Client: An arginine on one of the target's helices stands out, with aliphatic, aromatic and acidic binder side chains gathered around it. The target is ribonuclease P protein component 2 from Methanobrevibacter smithii.

Its sequence is: MKLKVLPPTLRKNNRYLALDIKVKSVISKDDLVNIVWNGCIRFFGENGTGNFSLWVMKFYELEKTDEYNHYQAILRCQREYVDEVRASLALIYKHNRKDISVSTIGLSGTIKACQKFIEK

The starting minibinder is: SSEYLKSLSEEELEALMLLAAKILVKMDINLSKYSFEEMIKLAEEYSEIPQEELKKIIILVIKEAYKEEYERVEKADKSGGGGDDDDQ

Structure prediction before any mutation:
């Protein structure tokens, strides 16, 4: 069955990625903003990254483990660039010479739906 | 798609897909054993793929791996009508 395509003005342009961050150092929300931004710049340059409309909406500190500090976040990006953002984040592996991983654990069209991927 | 990808042998394409799969595993798992530099070195040694082509391949693999998630979110967007229903 072929669905009728909605007009562009009725579709949201934003997407929200739930992030899981494991890192050997302590980081702030501002640190995460820089980590994400620099990760995307490495692949797409400042002009390309500017099109992603990146914004950290929420930042949560979770209980750390013996191996790492643990955070989660909700990252906004433009609908058409989700795959590029995922790729950029997947290739982040160091922050200030210490190990880090940034995993995308959920995708949604709203912040509320994205919060369902966040622990607690 | 890239003319470079079309010129690859079947063995070279399989190596690229394996490397991309290892990157996707890193995305889902916190594995300290694997680094981006190690993955790029493997790609360079095995098939000598330019880094810009490797980036395109990674994006294509991610697009396929998350295709169902993308389609689900797009469908929810259309079914919900305006932008407010998903927040309820």
């Amino acid at each position: 069955m072929k669905l009728k395509v909605l007009p562009p003005t009725l579709r949201k342009n934003n997407r929200y990625l739930a992030l899981d961050i494991k890192v050997k150092s302590v980081i702030s929300k501002d640190d995460l903003v820089n980590i994400v931004w620099n990760g995307c710049i490495r692949f797409f340059g400042e002009n390309g990254t500017g099109n992603f409309s990146l914004w950290v909406m929420k930042f949560y500190e979770l209980e750390k483990t013996d191996e790492y500090n643990h955070y989660q976040a909700i990252l906004r990006c433009q609908r058409e660039y989700v795959d590029e953002v995922r790729a950029s984040l997947a290739l982040i592996y160091k922050h200030n010479r210490k190990d880090i991983s940034v995993s995308t654990i959920g995708l949604s069209g709203t912040i509320k739906a994205c919060q369902k991927f966040i622990e607690k | 798609s890239s003319e470079y990808l079309k010129s690859l042998s079947e063995e070279e394409l399989e190596a690229l897909m394996l490397l991309a799969a290892k990157i996707l595993v890193k995305m889902d798992i916190n594995l300290s054993k694997y680094s981006f530099e190690e993955m790029i070195k493997l790609a360079e040694e095995y098939s000598e793929i330019p880094q810009e082509e490797l980036k395109k391949i990674i994006i294509l693999v991610i697009k396929e791996a998350y295709k169902e998630e993308y389609e689900r979110v797009e469908k929810a967007d259309k079914s919900g009508g305006g932008g407010d229903d998903d927040d309820q």

How do they meet?

Consultant: Every structure and outcome here is computed, not measured. That arginine is target Arg86, which touches binder Ile62 and Tyr66 and forms a salt bridge with binder Glu69. These lie on the binder's fourth helix, which runs from the target's hydrophobic Phe43 and Phe44, past Asp83, to the basic Arg15 and Arg79.

Client: The first step is K55W+I59Y+G83W, two replacements in that helix and one in the binder's tail. What happens?

Consultant: Predicted affinity stays about level, so the start remains the working design. Binder Lys55 touches target Phe43, while Trp55 also reaches Phe44, Glu84 and Leu91. Binder Tyr59 trades the isoleucine's contact with target Phe44 for Asp83 and a hydrogen bond to Glu84. Binder Trp83 finds target Gly109 and Thr110, where glycine has no steady partner. The binder shifts, with no net benefit.

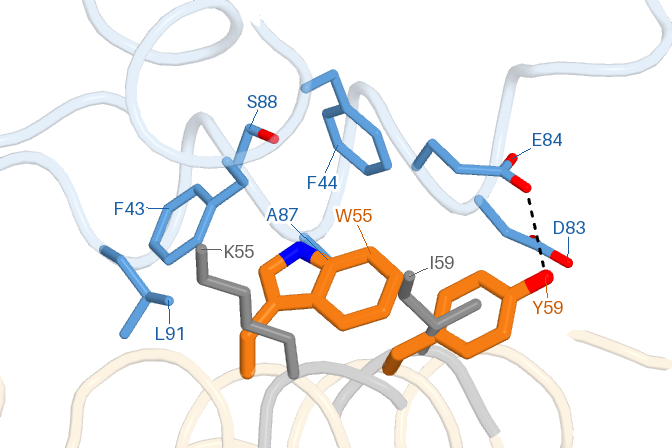
K55W+I59Y near target Phe43, Phe44, Asp83, Glu84 and Leu91, with old side chains gray, new ones orange and target residues blue. In every panel, a dashed line is a polar contact in that particular model; the description keeps to bonds found in a majority of the models.

Client: What about D86E, in the tail?

Consultant: The predicted effect is neutral, and it is not kept. Binder Asp86 only grazes target Lys112. The longer glutamate forms a salt bridge with target Lys4 in a shifted pose, but an ion pair on a presumably mobile tail may be worth little.

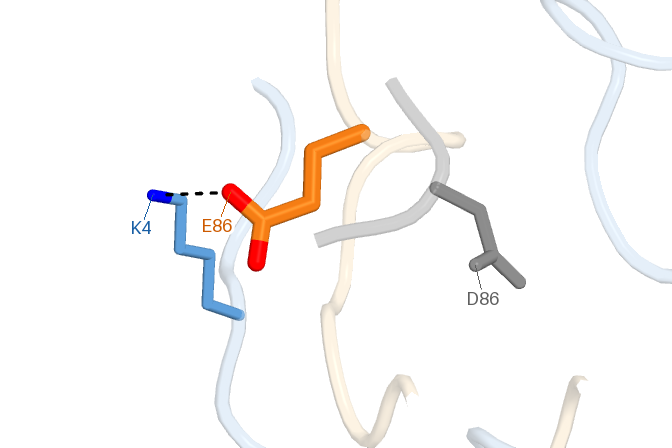
D86E beside target Lys4, with the old binder laid onto the new pose.

Client: And K63F, in the fourth helix?

Consultant: Predicted affinity falls, so the lysine stays. Binder Lys63 forms a salt bridge with target Asp83, which phenylalanine cannot do. That loss is a plausible cause, though the variant cannot be placed reliably on the target.

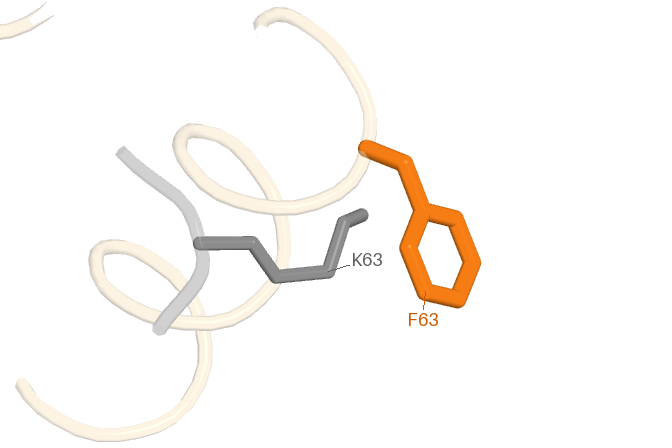
K63F, with the old binder superimposed on the new pose.

Client: How does K26F+V73L fare, in the second and fourth helices?

Consultant: The predicted effect is negative, and both are dropped. Binder Lys26 has no steady partner, whereas Val73 rests against target Arg15, Leu107 and Ser108. Leucine might crowd that spot, but the new arrangement is uncertain and neither replacement is isolated.

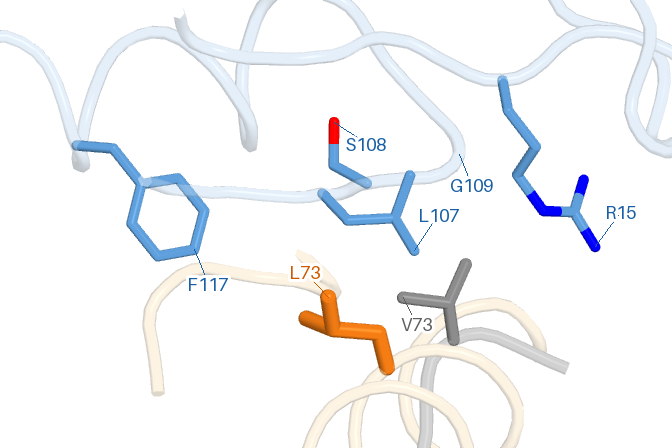
V73L among target Arg15, Leu107 and Ser108.

Client: What comes of E74Y+G83D+D87L, in the fourth helix and tail?

Consultant: Predicted affinity falls, leaving the working design unchanged. Binder Glu74 pairs with target Arg15 and Arg79, and binder Asp87 touches target Thr110. Tyrosine removes the charge that suits those arginines, which may explain the result, but there are two other replacements and no trustworthy pose.

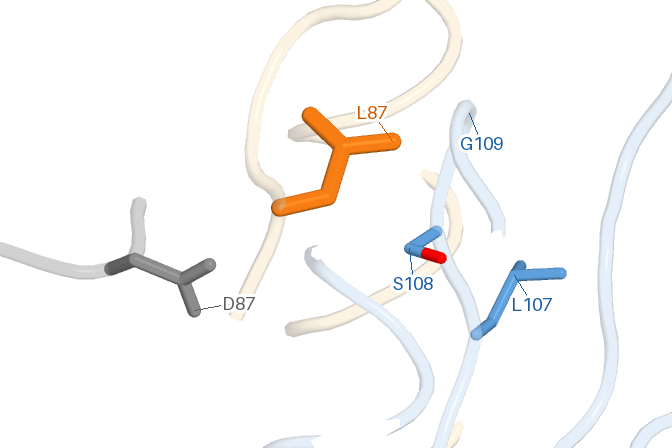
D87L near target Leu107, Ser108 and Gly109, with the old binder laid onto the new pose.

Client: And K55L+D86E, also in the fourth helix and tail?

Consultant: Predicted affinity rises sharply, and this becomes the working design. Where binder Lys55 touches only target Phe43, Leu55 nestles against Phe43, Phe44, Ala87 and Leu91, a nonpolar patch suited to an uncharged side chain. The pose shifts, bringing binder Phe36 against target Lys22, Lys24 and Tyr68.

Binder Glu86 has no lasting contact here, and D86E alone is neutral, so leucine probably drives the gain. Tryptophan reaches this patch in the first step without benefit, so either shape matters or its companion replacements offset it.

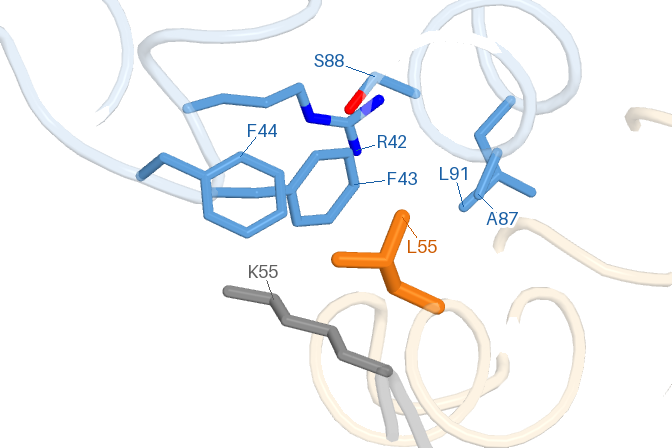
K55L with target Phe43, Phe44, Ala87 and Leu91.

Client: What does F36N+Y70R+V73D do, across the third and fourth helices?

Consultant: Its predicted effect is negative, so it is set aside. Binder Phe36 spreads over target Lys22, Lys24, Tyr68, Asp99, Ile100 and Ser101, while Asn36 keeps only Lys24, with a hydrogen bond. Binder Tyr70 lies against target Val82 and Leu107 and hydrogen-bonds to Asp83, while Arg70 has just a salt bridge to Asp83. Binder Asp73 loses valine's contact with target Ser108 but adds a salt bridge to Arg15 and a hydrogen bond to the Gly109 backbone.

The binder also moves. The new polar contacts seem not to repay the lost packing, though no single replacement can be blamed.

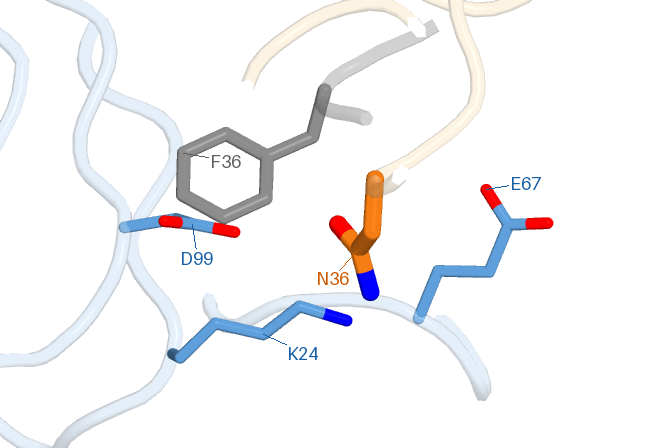
F36N near target Lys24, Glu67 and Asp99, with the old binder superimposed on the new pose.

Client: How about A43K+I58L+D87E, in the third helix, fourth helix and tail?

Consultant: Predicted affinity rises slightly, and all three carry forward. Binder Ala43 touches target Tyr93. The longer Lys43 keeps that contact, reaches Ser101 and hydrogen-bonds to the target backbone at Ala90 and Ile92. Binder Leu58 covers target Ala87 and Leu91 as isoleucine does, and binder residue 87 only brushes the target either way. Lysine's reach is an appealing explanation, but this step does not isolate it.

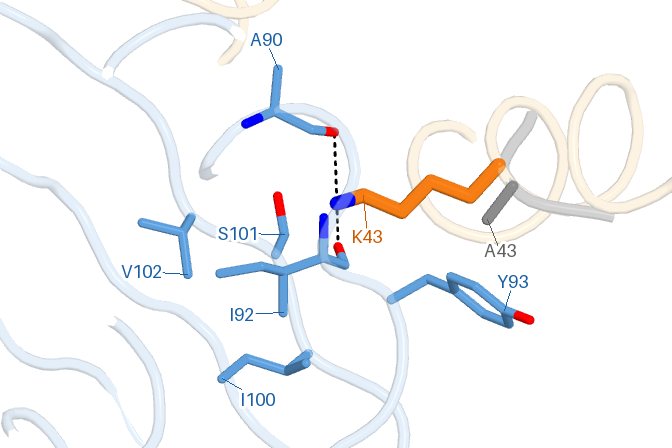
A43K with target Ala90, Ile92, Tyr93 and Ser101.

Client: And S32E, in the loop between the second and third helices?

Consultant: The predicted effect is slightly positive, so it joins the working design. Binder Ser32 has no regular partner, and Glu32 sits near target Glu119, a like charge that does not explain a gain. The benefit may be indirect, as binder Asp28 picks up target Thr104 and binder Glu52 meets target Phe43.

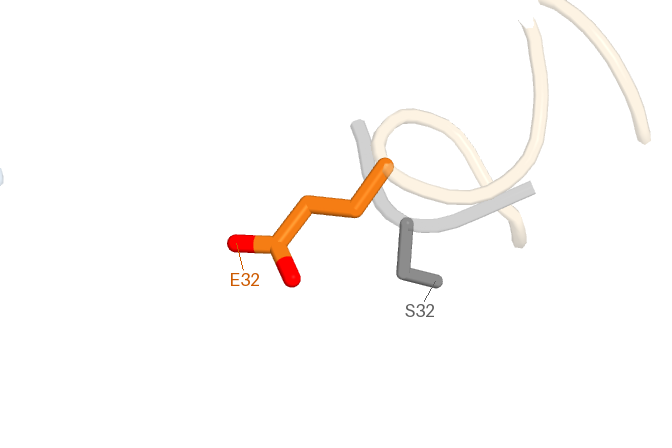
S32E in close-up.

Client: What about S35R, further along that loop?

Consultant: Predicted affinity hardly moves, and serine stays. Binder Arg35 forms a salt bridge with target Glu67 where serine makes no steady contact, but binder Tyr70 loses a hydrogen bond to target Arg86. Such changes may cancel.

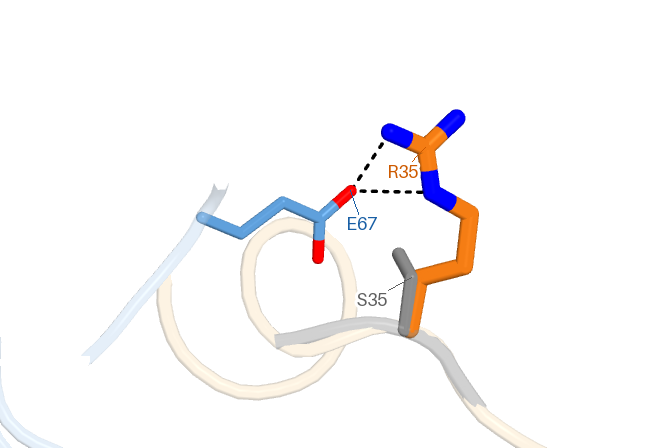
S35R beside target Glu67.

Client: And I49F, in the loop before the fourth helix?

Consultant: Predicted affinity rises, and the replacement is kept. Neither side chain holds a contact with the target, so there is no direct explanation. Elsewhere, binder Asp28 gains a hydrogen bond to target Ser103 as the backbone of binder Met27 loses one. Phenylalanine may alter the binder's own packing, but that is conjecture.

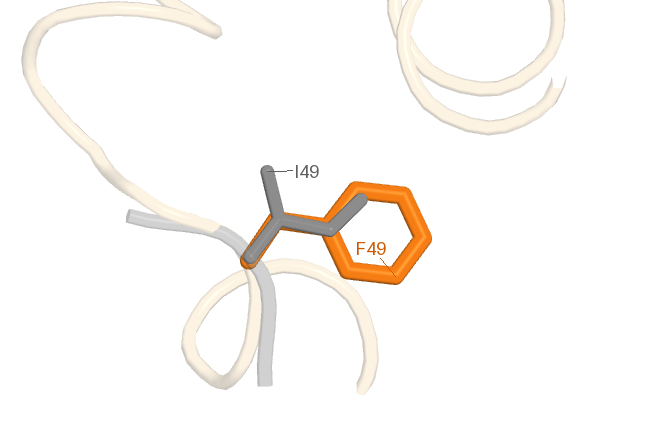
I49F in close-up.

Client: What follows from S1Q+E44K, at the amino terminus and in the third helix?

Consultant: The predicted effect is neutral, so neither is adopted. Binder residue 1 has no steady partner in either form. Binder Lys44 keeps the glutamate's contact with target Tyr93 and adds a salt bridge to Asp99, another ion pair without evident reward.

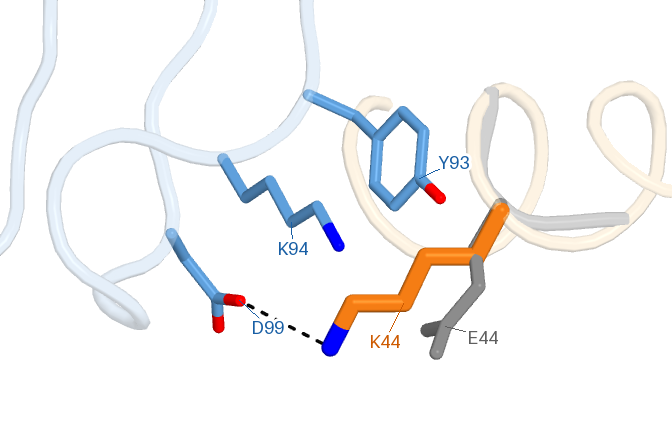
E44K with target Tyr93, Lys94 and Asp99.

Client: How does I62Y do, in the middle of the fourth helix?

Consultant: Predicted affinity falls steeply, and isoleucine stays. Binder Ile62 fits against target Asp83, Arg86 and Ala87. Tyr62 keeps the latter two but loses Asp83, and distant contacts rearrange. The likely reading is that a long ring with a polar tip fits poorly where the helices meet.

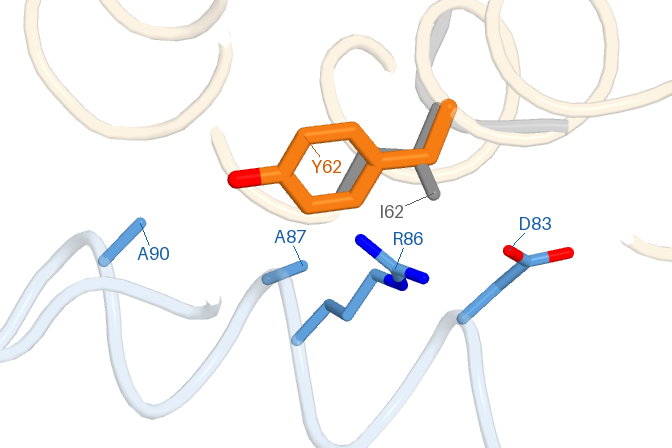
I62Y among target Asp83, Arg86, Ala87 and Ala90.

Client: And D28S+Y66R, in the second and fourth helices?

Consultant: The pair has a negative predicted effect and is discarded. Binder Asp28 hydrogen-bonds to target Ser103 and Thr104, a strand that the shorter serine scarcely reaches. Binder Tyr66 rests on target Arg86, and Arg66 puts a like charge there. Either change could be responsible.

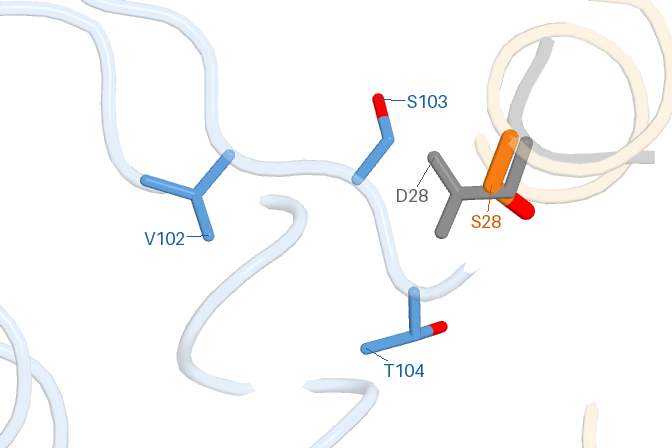
D28S beside target Val102, Ser103 and Thr104.

Client: What about S47A, in the third helix?

Consultant: Predicted affinity is essentially unchanged, so the working design keeps serine. Binder Ala47 still touches target Tyr93 but lacks serine's hydrogen bond to it, suggesting that this bond contributes little.

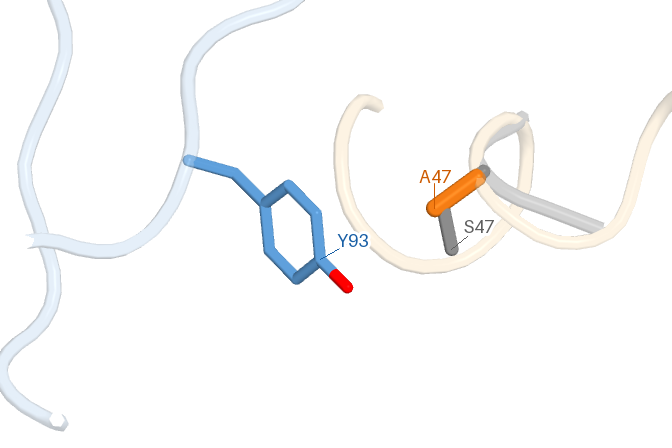
S47A beside target Tyr93.

Client: Which design comes out best overall?

Consultant: The one carrying S32E+A43K+I49F+K55L+I58L+D86E+D87E. Its predicted affinity is far above the start's, and its interface is modelled with confidence.

Its sequence is: SSEYLKSLSEEELEALMLLAAKILVKMDINLEKYSFEEMIKLKEEYSEFPQEELLKILILVIKEAYKEEYERVEKADKSGGGGDDEEQ

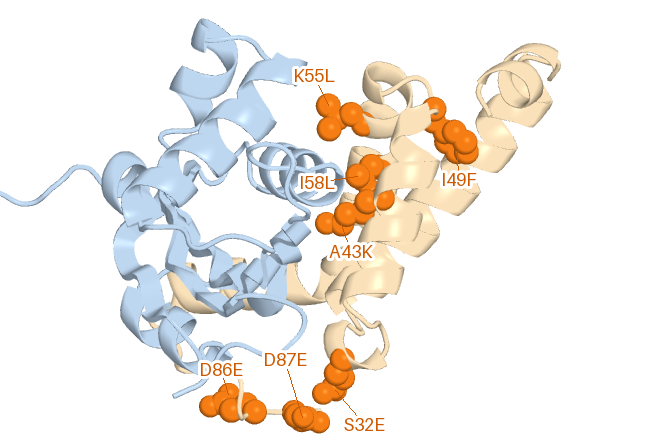
The whole final complex, with the target pale blue, the binder pale orange and side chains that differ from the start as orange spheres.

Client: So what does this target want from a binder?

Consultant: The predictions favor a helix with aliphatic side chains along the target's nonpolar patch. Binder Leu55 has the strongest support, covering target Phe43, Phe44, Ala87 and Leu91, with binder Leu58 alongside and a compact Ile62 against target Arg86 and Ala87.

They also favor keeping the binder's aromatics: Phe36 by target Lys22 and Tyr68, Tyr66 on target Arg86, and Tyr70 on target Val82 and Leu107, though that evidence comes from combined replacements. Complementary charges accompany them, with binder Lys63 at target Asp83, binder Glu69 at target Arg86, and binder Glu74 at target Arg15 and Arg79. Binder Asp28 and Lys43 supply hydrogen bonds to the target's strand, and Phe49 is favored for unclear reasons.

The predictions argue against tyrosine at binder position 62 or phenylalanine at 63 and, more tentatively, against trading aromatic packing for polar contacts or placing a positive charge beside target Arg86. Extra salt bridges around the edges bring little predicted gain.